# A nanobody against the strands of a DUF2187 protein

The binder covers a patch of beta strands and adjoining loops on a DUF2187 domain-containing protein from Sporosarcina. Valines and phenylalanines make the patch greasy, with charged residues scattered around them.

Target sequence: MYAIHYFEDKVEVLNVASRIIPAADESVRIKGRNGKIVSVEKVGETKYFVVVEFEKIVEKSSANLSKFGMKRK

Starting nanobody: QVQLVESGGGLVQAGGSLRLSCAASGSISSIYVMGWYRQAPGKQRELVATISNDGSTDYADSVKGRFTISRDNAKNTVYLQMNSLKPEDTAVYYCRHVQVSRSRLEPYWGQGTQVTVSS

Predicted complex (target, then binder):
């Protein structure tokens, strides 16, 4: 049983016990977010650090358009 | 980039003590694990002890109760206090630093320091 610590940048987003060590380039879904494993390193007897890069959230194009007359950008 | 400088190895009689130091310099992340691995002749490199940025530690069963890992945050230096040394502890001891930086894991190794325990 391994402790797997998942990071987004410097934020630990998940810590789980697993019999399987995840691999780089695997797809993952963590707390409703899709991502890809960037790297995996052993950091203890049964402890691993994993960095994940998550898919960008596509935001609506809802910028404030009320300034059309004196357009700021 | 992180550079690791190890010191403190040497020759000691069984039952004696040594203190290893590993100083890290360069761009140190706030999220890291530092520690010590060792490799005896003809054997694979094995984990000895680690300490994380939050102060949590992990030890190989063979050294629990005899070795203590600690960190001086001001000096970015990790220490391994080795007490009650046995001939079986004879090995090259390597410092390792793994950090989360720039959305990636960055592992680093020291060049090693020899510890020899005579019976």
């Amino acid at each position: 049983m391994y402790a797997i610590h998942y990071f987004e940048d410097k934020v630990e987003v998940l810590n789980v016990a697993s019999r399987i060590i995840p691999a780089a380039d695997e797809s993952v879904r963590i707390k409703g977010r899709n991502g890809k494993i960037v790297s995996v390193e052993k950091v203890g007897e049964t402890k691993y650090f994993v960095v994940v890069e998550f898919e960008k959230i596509v935001e609506k194009s809802s910028a404030n358009l009320s300034k059309f007359g004196m357009k700021r950008k | 980039q992180v550079q690791l400088v190890e010191s403190g190895g040497g020759l000691v009689q069984a039952g004696g003590s040594l203190r290893l130091s590993c100083a890290a310099s360069g761009s140190i992340s706030s999220i890291y694990v530092m520690g010590w691995y060792r490799q005896a002749p003809g054997k694979q490199r094995e984990l000895v002890a680690t300490i994380s940025n939050d102060g949590s530690t992990d030890y190989a069963d063979s050294v629990k109760g005899r070795f203590t890992i600690s960190r001086d945050n001001a000096k970015n230096t990790v220490y391994l206090q080795m007490n009650s040394l046995k001939p079986e502890d004879t090995a090259v001891y390597y410092c390792r630093h793994v950090q989360v930086s720039r959305s990636r894991l960055e592992p680093y190794w020291g060049q090693g320091t020899q510890v020899t325990v005579s019976s």

Numbering runs sequentially along each chain, not by an antibody scheme. Structures and binding effects alike are computed predictions, not measurements. Each trial mutates the nanobody that is best so far, the incumbent.

## CDR3 and its neighbours along the strands

What does Tyr59Phe/Val98Leu do? It is expected to reduce affinity. CDR2 position 59 only grazes the target's Glu45 either way, and CDR3 Leu98 keeps valine's packing on target Glu41 and Val43. Elsewhere, the binder's Thr50 and Ser56 gain hydrogen bonds, but its Leu47, Leu105 and Pro107 lose some packing, perhaps because the longer leucine shifts the fit.

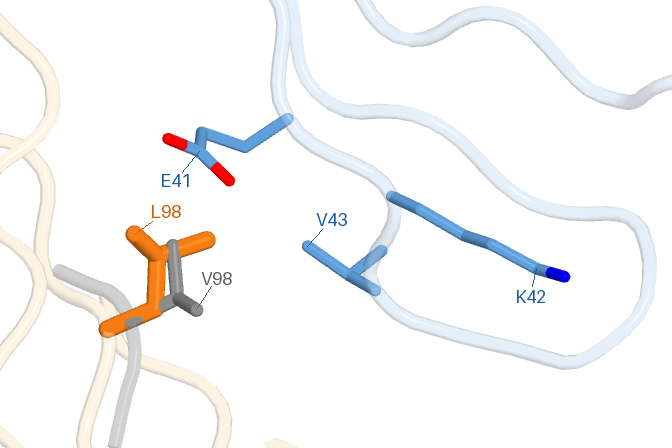
Val98Leu beside target Glu41, Lys42 and Val43, with the old side chain gray, the new one orange and target residues blue. Each close-up shows one of several predicted models, with close polar atoms joined by dashes; only those that persist from model to model count as bonds in the text.

How does Ser103Glu fare? The modelled interface deteriorates sharply. This CDR3 serine lightly touches the target's Asp9, Val38 and Val51, whereas the variant cannot be placed reliably. Added negative charge may be unwelcome near acidic target residues.

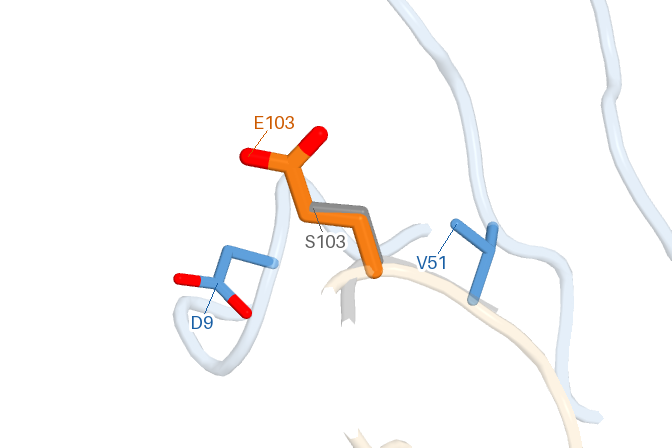
Ser103Glu, overlaid on the incumbent's pose, with target Asp9 and Val51.

What about Arg96Asp/Leu105Val, both in CDR3? The pair comes out far behind in the prediction, with no dependable pose. Arg96 forms a salt bridge with target Glu41 and hydrogen-bonds to the Lys42 backbone; aspartate reverses its charge. Leu105 hydrogen-bonds through its backbone to target Ser39 and packs across Ser39 to Glu41 and Phe49 to Val51, a span valine may be too short to cover.

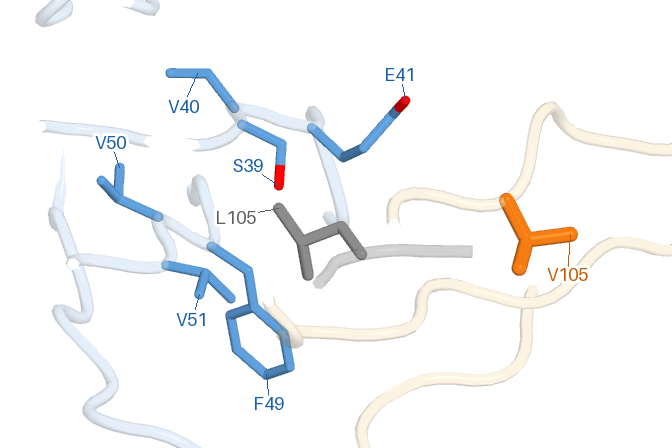
Leu105Val, overlaid on the incumbent's pose, with target Ser39 to Glu41 and Phe49 to Val51.

How does Val33Lys/Pro107Glu compare? It is expected to hurt badly, and its placement is uncertain. CDR1 Val33 rests on the target's Val43 and Phe49, and CDR3 Pro107 on Glu41. Lysine on a greasy patch and glutamate facing another glutamate are both plausible liabilities.

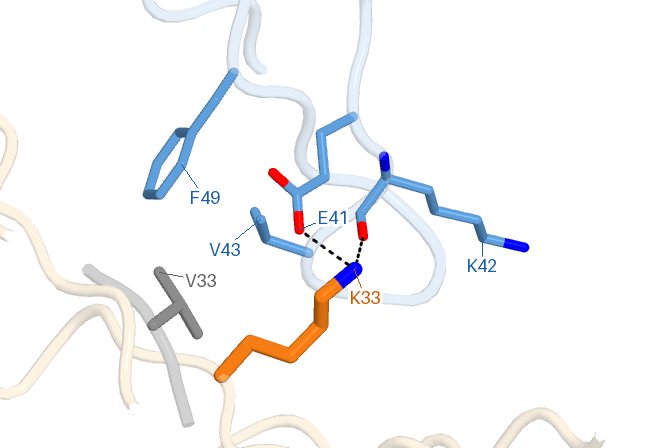
Val33Lys near target Glu41, Lys42, Val43 and Phe49.

What happens with Thr50Leu/Leu105Phe? Predicted affinity drops steeply, and no convincing pose emerges. CDR2 Thr50 only skims target Val43, while Leu105 lies across the strands. Both replacements are hydrophobic, so bulk or shape may be the problem.

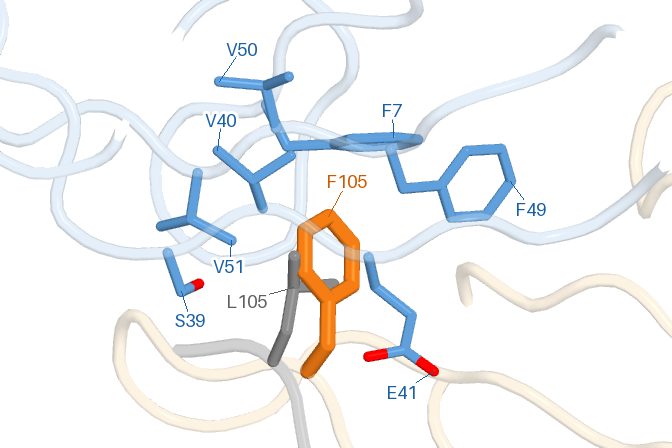
Leu105Phe with target Phe7, Ser39 to Glu41 and Phe49 to Val51.

And Val33Leu/Leu105Gly? This falls far behind in the prediction, without a trustworthy binding mode. Glycine removes the side chain that covers the strands, while leucine adds length where valine meets target Val43 and Phe49. Either could be responsible.

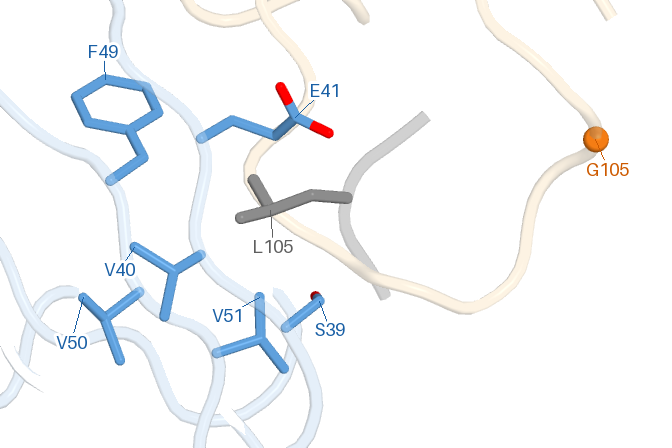
Leu105Gly, overlaid on the incumbent's pose, with target Ser39 to Glu41 and Phe49 to Val51.

What does Ser56Ile/Pro107Val bring? The modelled interface improves, and this becomes the incumbent. CDR2 position 56 goes from brushing target Lys47 to no consistent contact, and Val107 packs on Glu41 as proline did. The binder's Ser52 loses its hydrogen bond to target Lys47, and Leu105 its packing on target Val50. These contacts do not explain the gain.

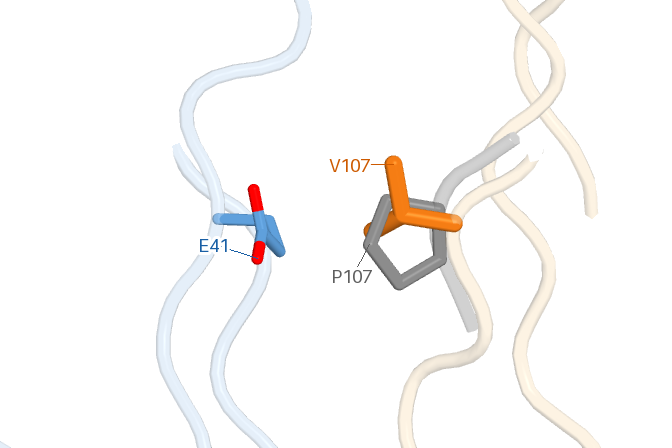
Pro107Val beside target Glu41.

## CDR1 and the CDR3 tip

How does Ile31Pro fare in CDR1? It is expected to enhance affinity and is carried forward. Proline packs on the target's Phe7 and Lys10, just as isoleucine did. Its ring may steady the loop, though the contacts themselves offer no explanation.

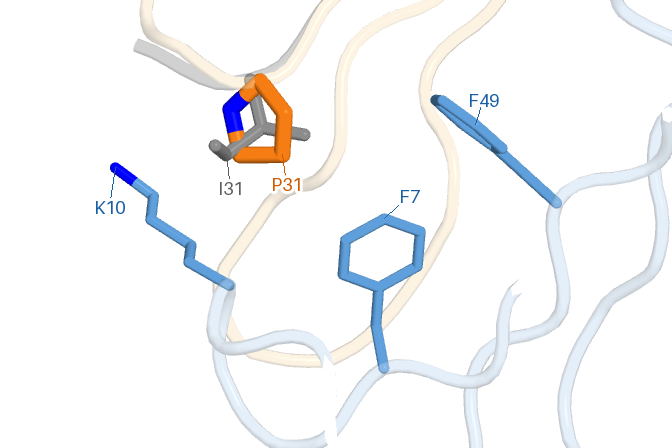
Ile31Pro with target Phe7, Lys10 and Phe49.

What about Ser30Asn/Ser103Glu? The pair is expected to hurt. CDR1 position 30 just reaches target Lys10 before and after. Position 103 trades faint contact with target Val38 and Val51 for a place near Glu53, suggesting repulsion between like charges.

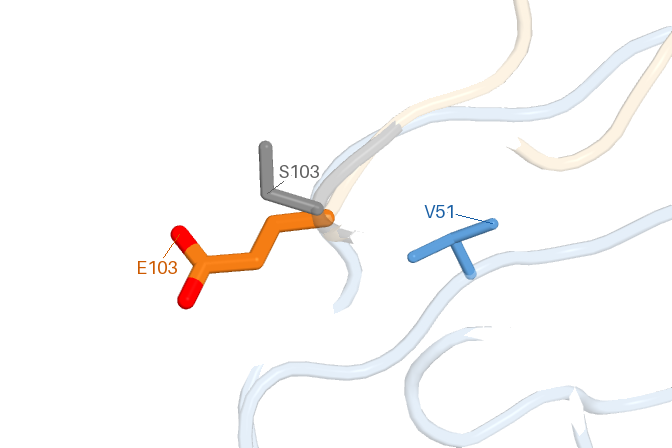
Ser103Glu near target Val51.

What comes of Val33Lys/Arg104Ile? The modelled interface deteriorates badly, and the pose becomes uncertain. CDR3 Arg104 has only marginal contact with target Ser39 and Val51. Lysine again replaces the valine on target Val43 and Phe49, making it the likelier culprit, although it is not tested alone.

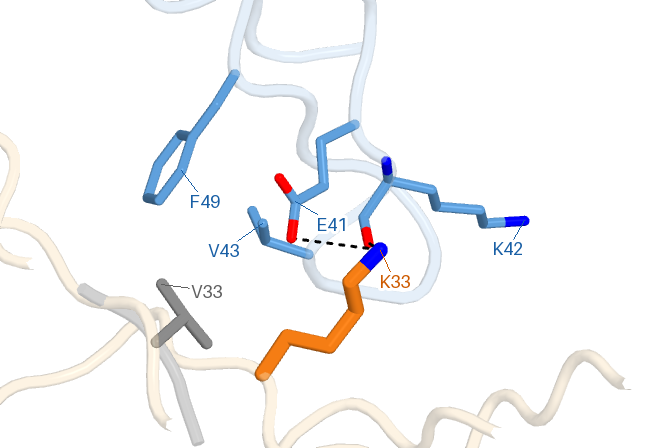
Val33Lys with target Glu41, Lys42, Val43 and Phe49.

How does Val100Leu compare? It comes out behind in the prediction. This CDR3 valine packs on the target's Phe7 and Phe49, but leucine keeps only Phe7, even as the binder's Ser29 gains a hydrogen bond to target Lys10. Valine's compact shape seems to suit the aromatic pair better.

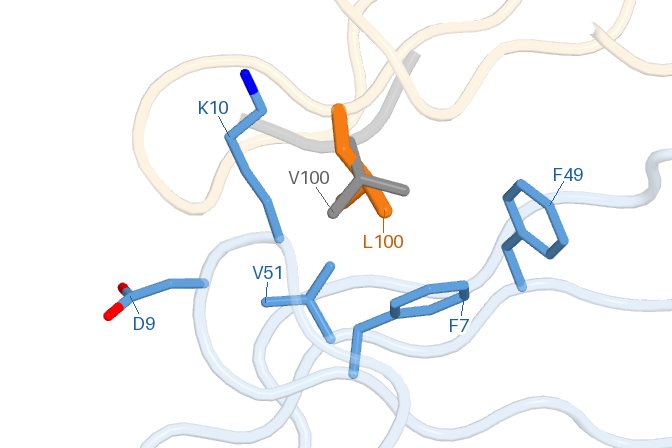
Val100Leu among target Phe7, Asp9, Lys10, Phe49 and Val51.

And Val33Tyr/Val100Met? Affinity is expected to fall sharply, and the binder finds no settled position. Both valines touch target Phe49, so larger side chains may crowd that ring.

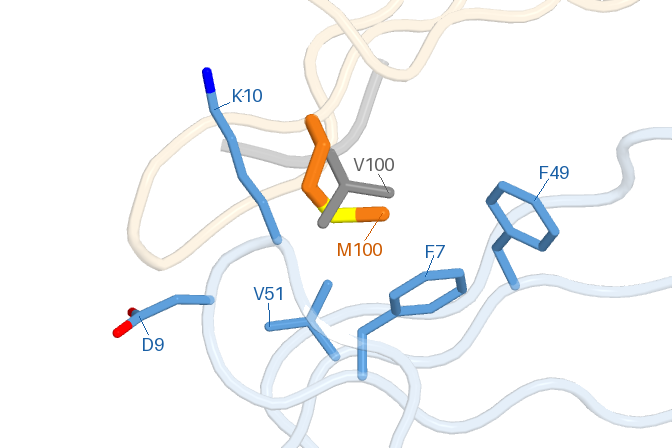
Val100Met among target Phe7, Asp9, Lys10, Phe49 and Val51.

What does Ser101Ala/Ser103Arg do in CDR3? It comes out ahead in the prediction and takes over as incumbent. Position 101 still grazes target Lys10, and the binder's Ser29 gains a hydrogen bond to that lysine. Where serine brushed target Val38 and Val51, Arg103 forms a salt bridge with Glu53. Charge pairing fits the poor showing of glutamate here, though Ala101 may contribute too.

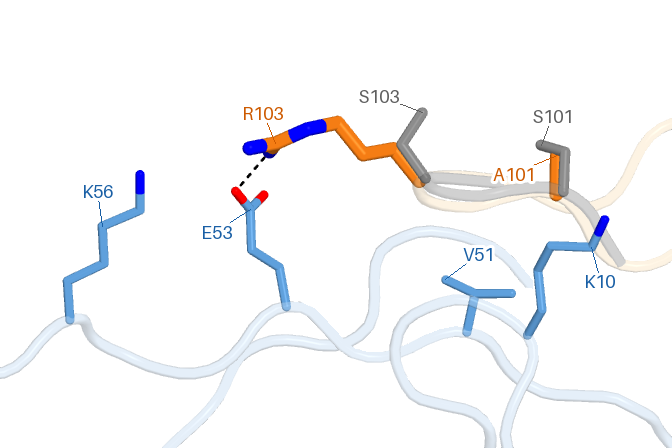
Ser101Ala/Ser103Arg with target Lys10, Val51, Glu53 and Lys56.

## The valines of CDR3

How does Val100Gln fare? It is expected to reduce affinity greatly. Glutamine keeps target Phe7 but exchanges Phe49 for Lys10, while the binder's Val98 picks up packing on target Glu41. As with leucine, losing Phe49 probably matters, and a polar amide may suit this greasy spot even less.

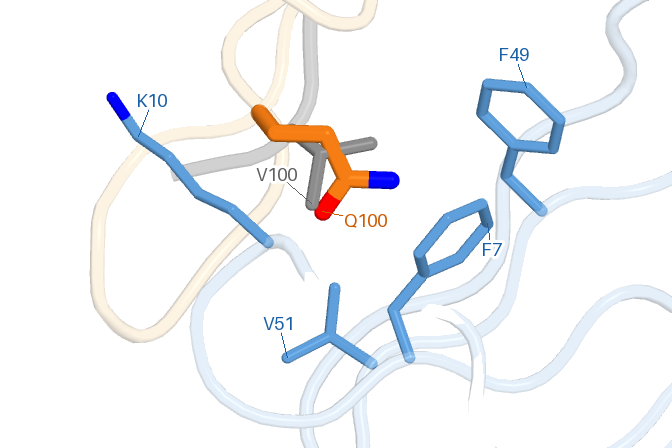
Val100Gln with target Phe7, Lys10, Phe49 and Val51.

What about Val98His/Val107Ala? The modelled interface worsens markedly. His98 adds target Glu41 to valine's contact with Val43, but the smaller Ala107 hardly reaches Glu41. The binder's Ser29, Arg96 and Leu105 lose their hydrogen bonds to target Lys10, Lys42 and Ser39 respectively, suggesting a disturbed fit.

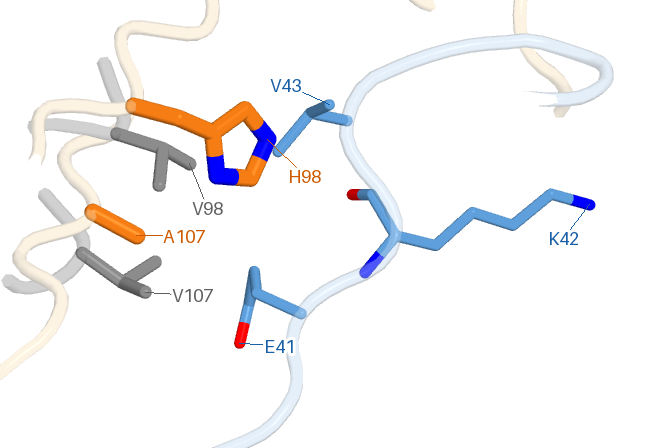
Val98His/Val107Ala beside target Glu41, Lys42 and Val43.

What happens with Ser30Ala/Val98Met? It lands far behind in the prediction. Met98 extends valine's packing from target Val43 to Glu41 and Phe49. Ala30, where serine only grazed target Lys10, now hydrogen-bonds to it through the backbone, as does the binder's Val100. The added contacts leave the loss unexplained, though every larger residue tried at 98 belongs to a losing pair.

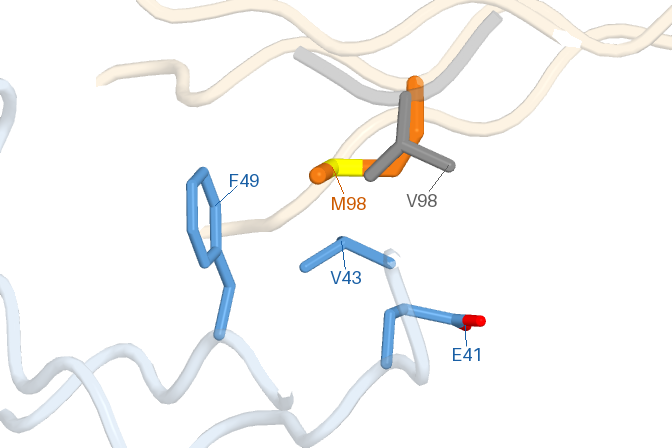
Val98Met with target Glu41, Val43 and Phe49.

## What this surface wants

The best design carries Ile31Pro/Ser56Ile/Ser101Ala/Ser103Arg/Pro107Val. It comes out far ahead of the start in the prediction, with moderate confidence in its modelled interface.

Final nanobody: QVQLVESGGGLVQAGGSLRLSCAASGSISSPYVMGWYRQAPGKQRELVATISNDGITDYADSVKGRFTISRDNAKNTVYLQMNSLKPEDTAVYYCRHVQVARRRLEVYWGQGTQVTVSS

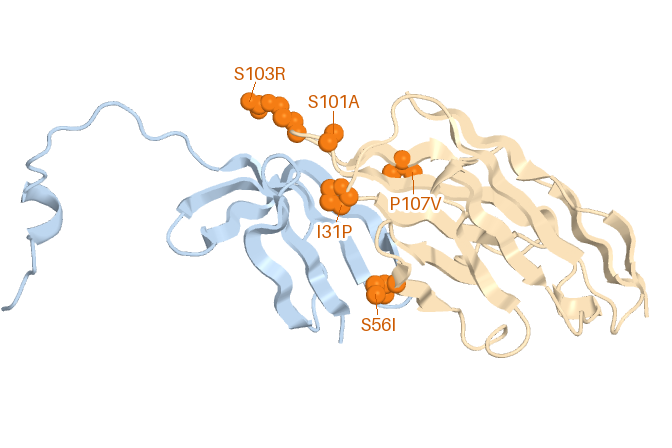
The final complex, with the target pale blue, the binder pale orange and side chains that differ from the start as orange spheres.

The predictions favor compact hydrophobic side chains over the target's Phe7, Val43 and Phe49: proline at binder position 31 and valine at 33, 98 and 100. They also favor keeping Leu105 across the strands and Val107 against target Glu41. Only positions 31 and 100 in this group are tested alone, so the other preferences are less certain.

Around that core, they favor binder arginines at 96 and 103, paired with target Glu41 and Glu53. The binder's Ser29 hydrogen-bonds to target Lys10, while its framework Leu47 and CDR2 Asp58 hold the target's loop at Glu45. On this evidence, avoid acidic residues facing the target's glutamates, larger or polar replacements for the core valines, and resizing Leu105.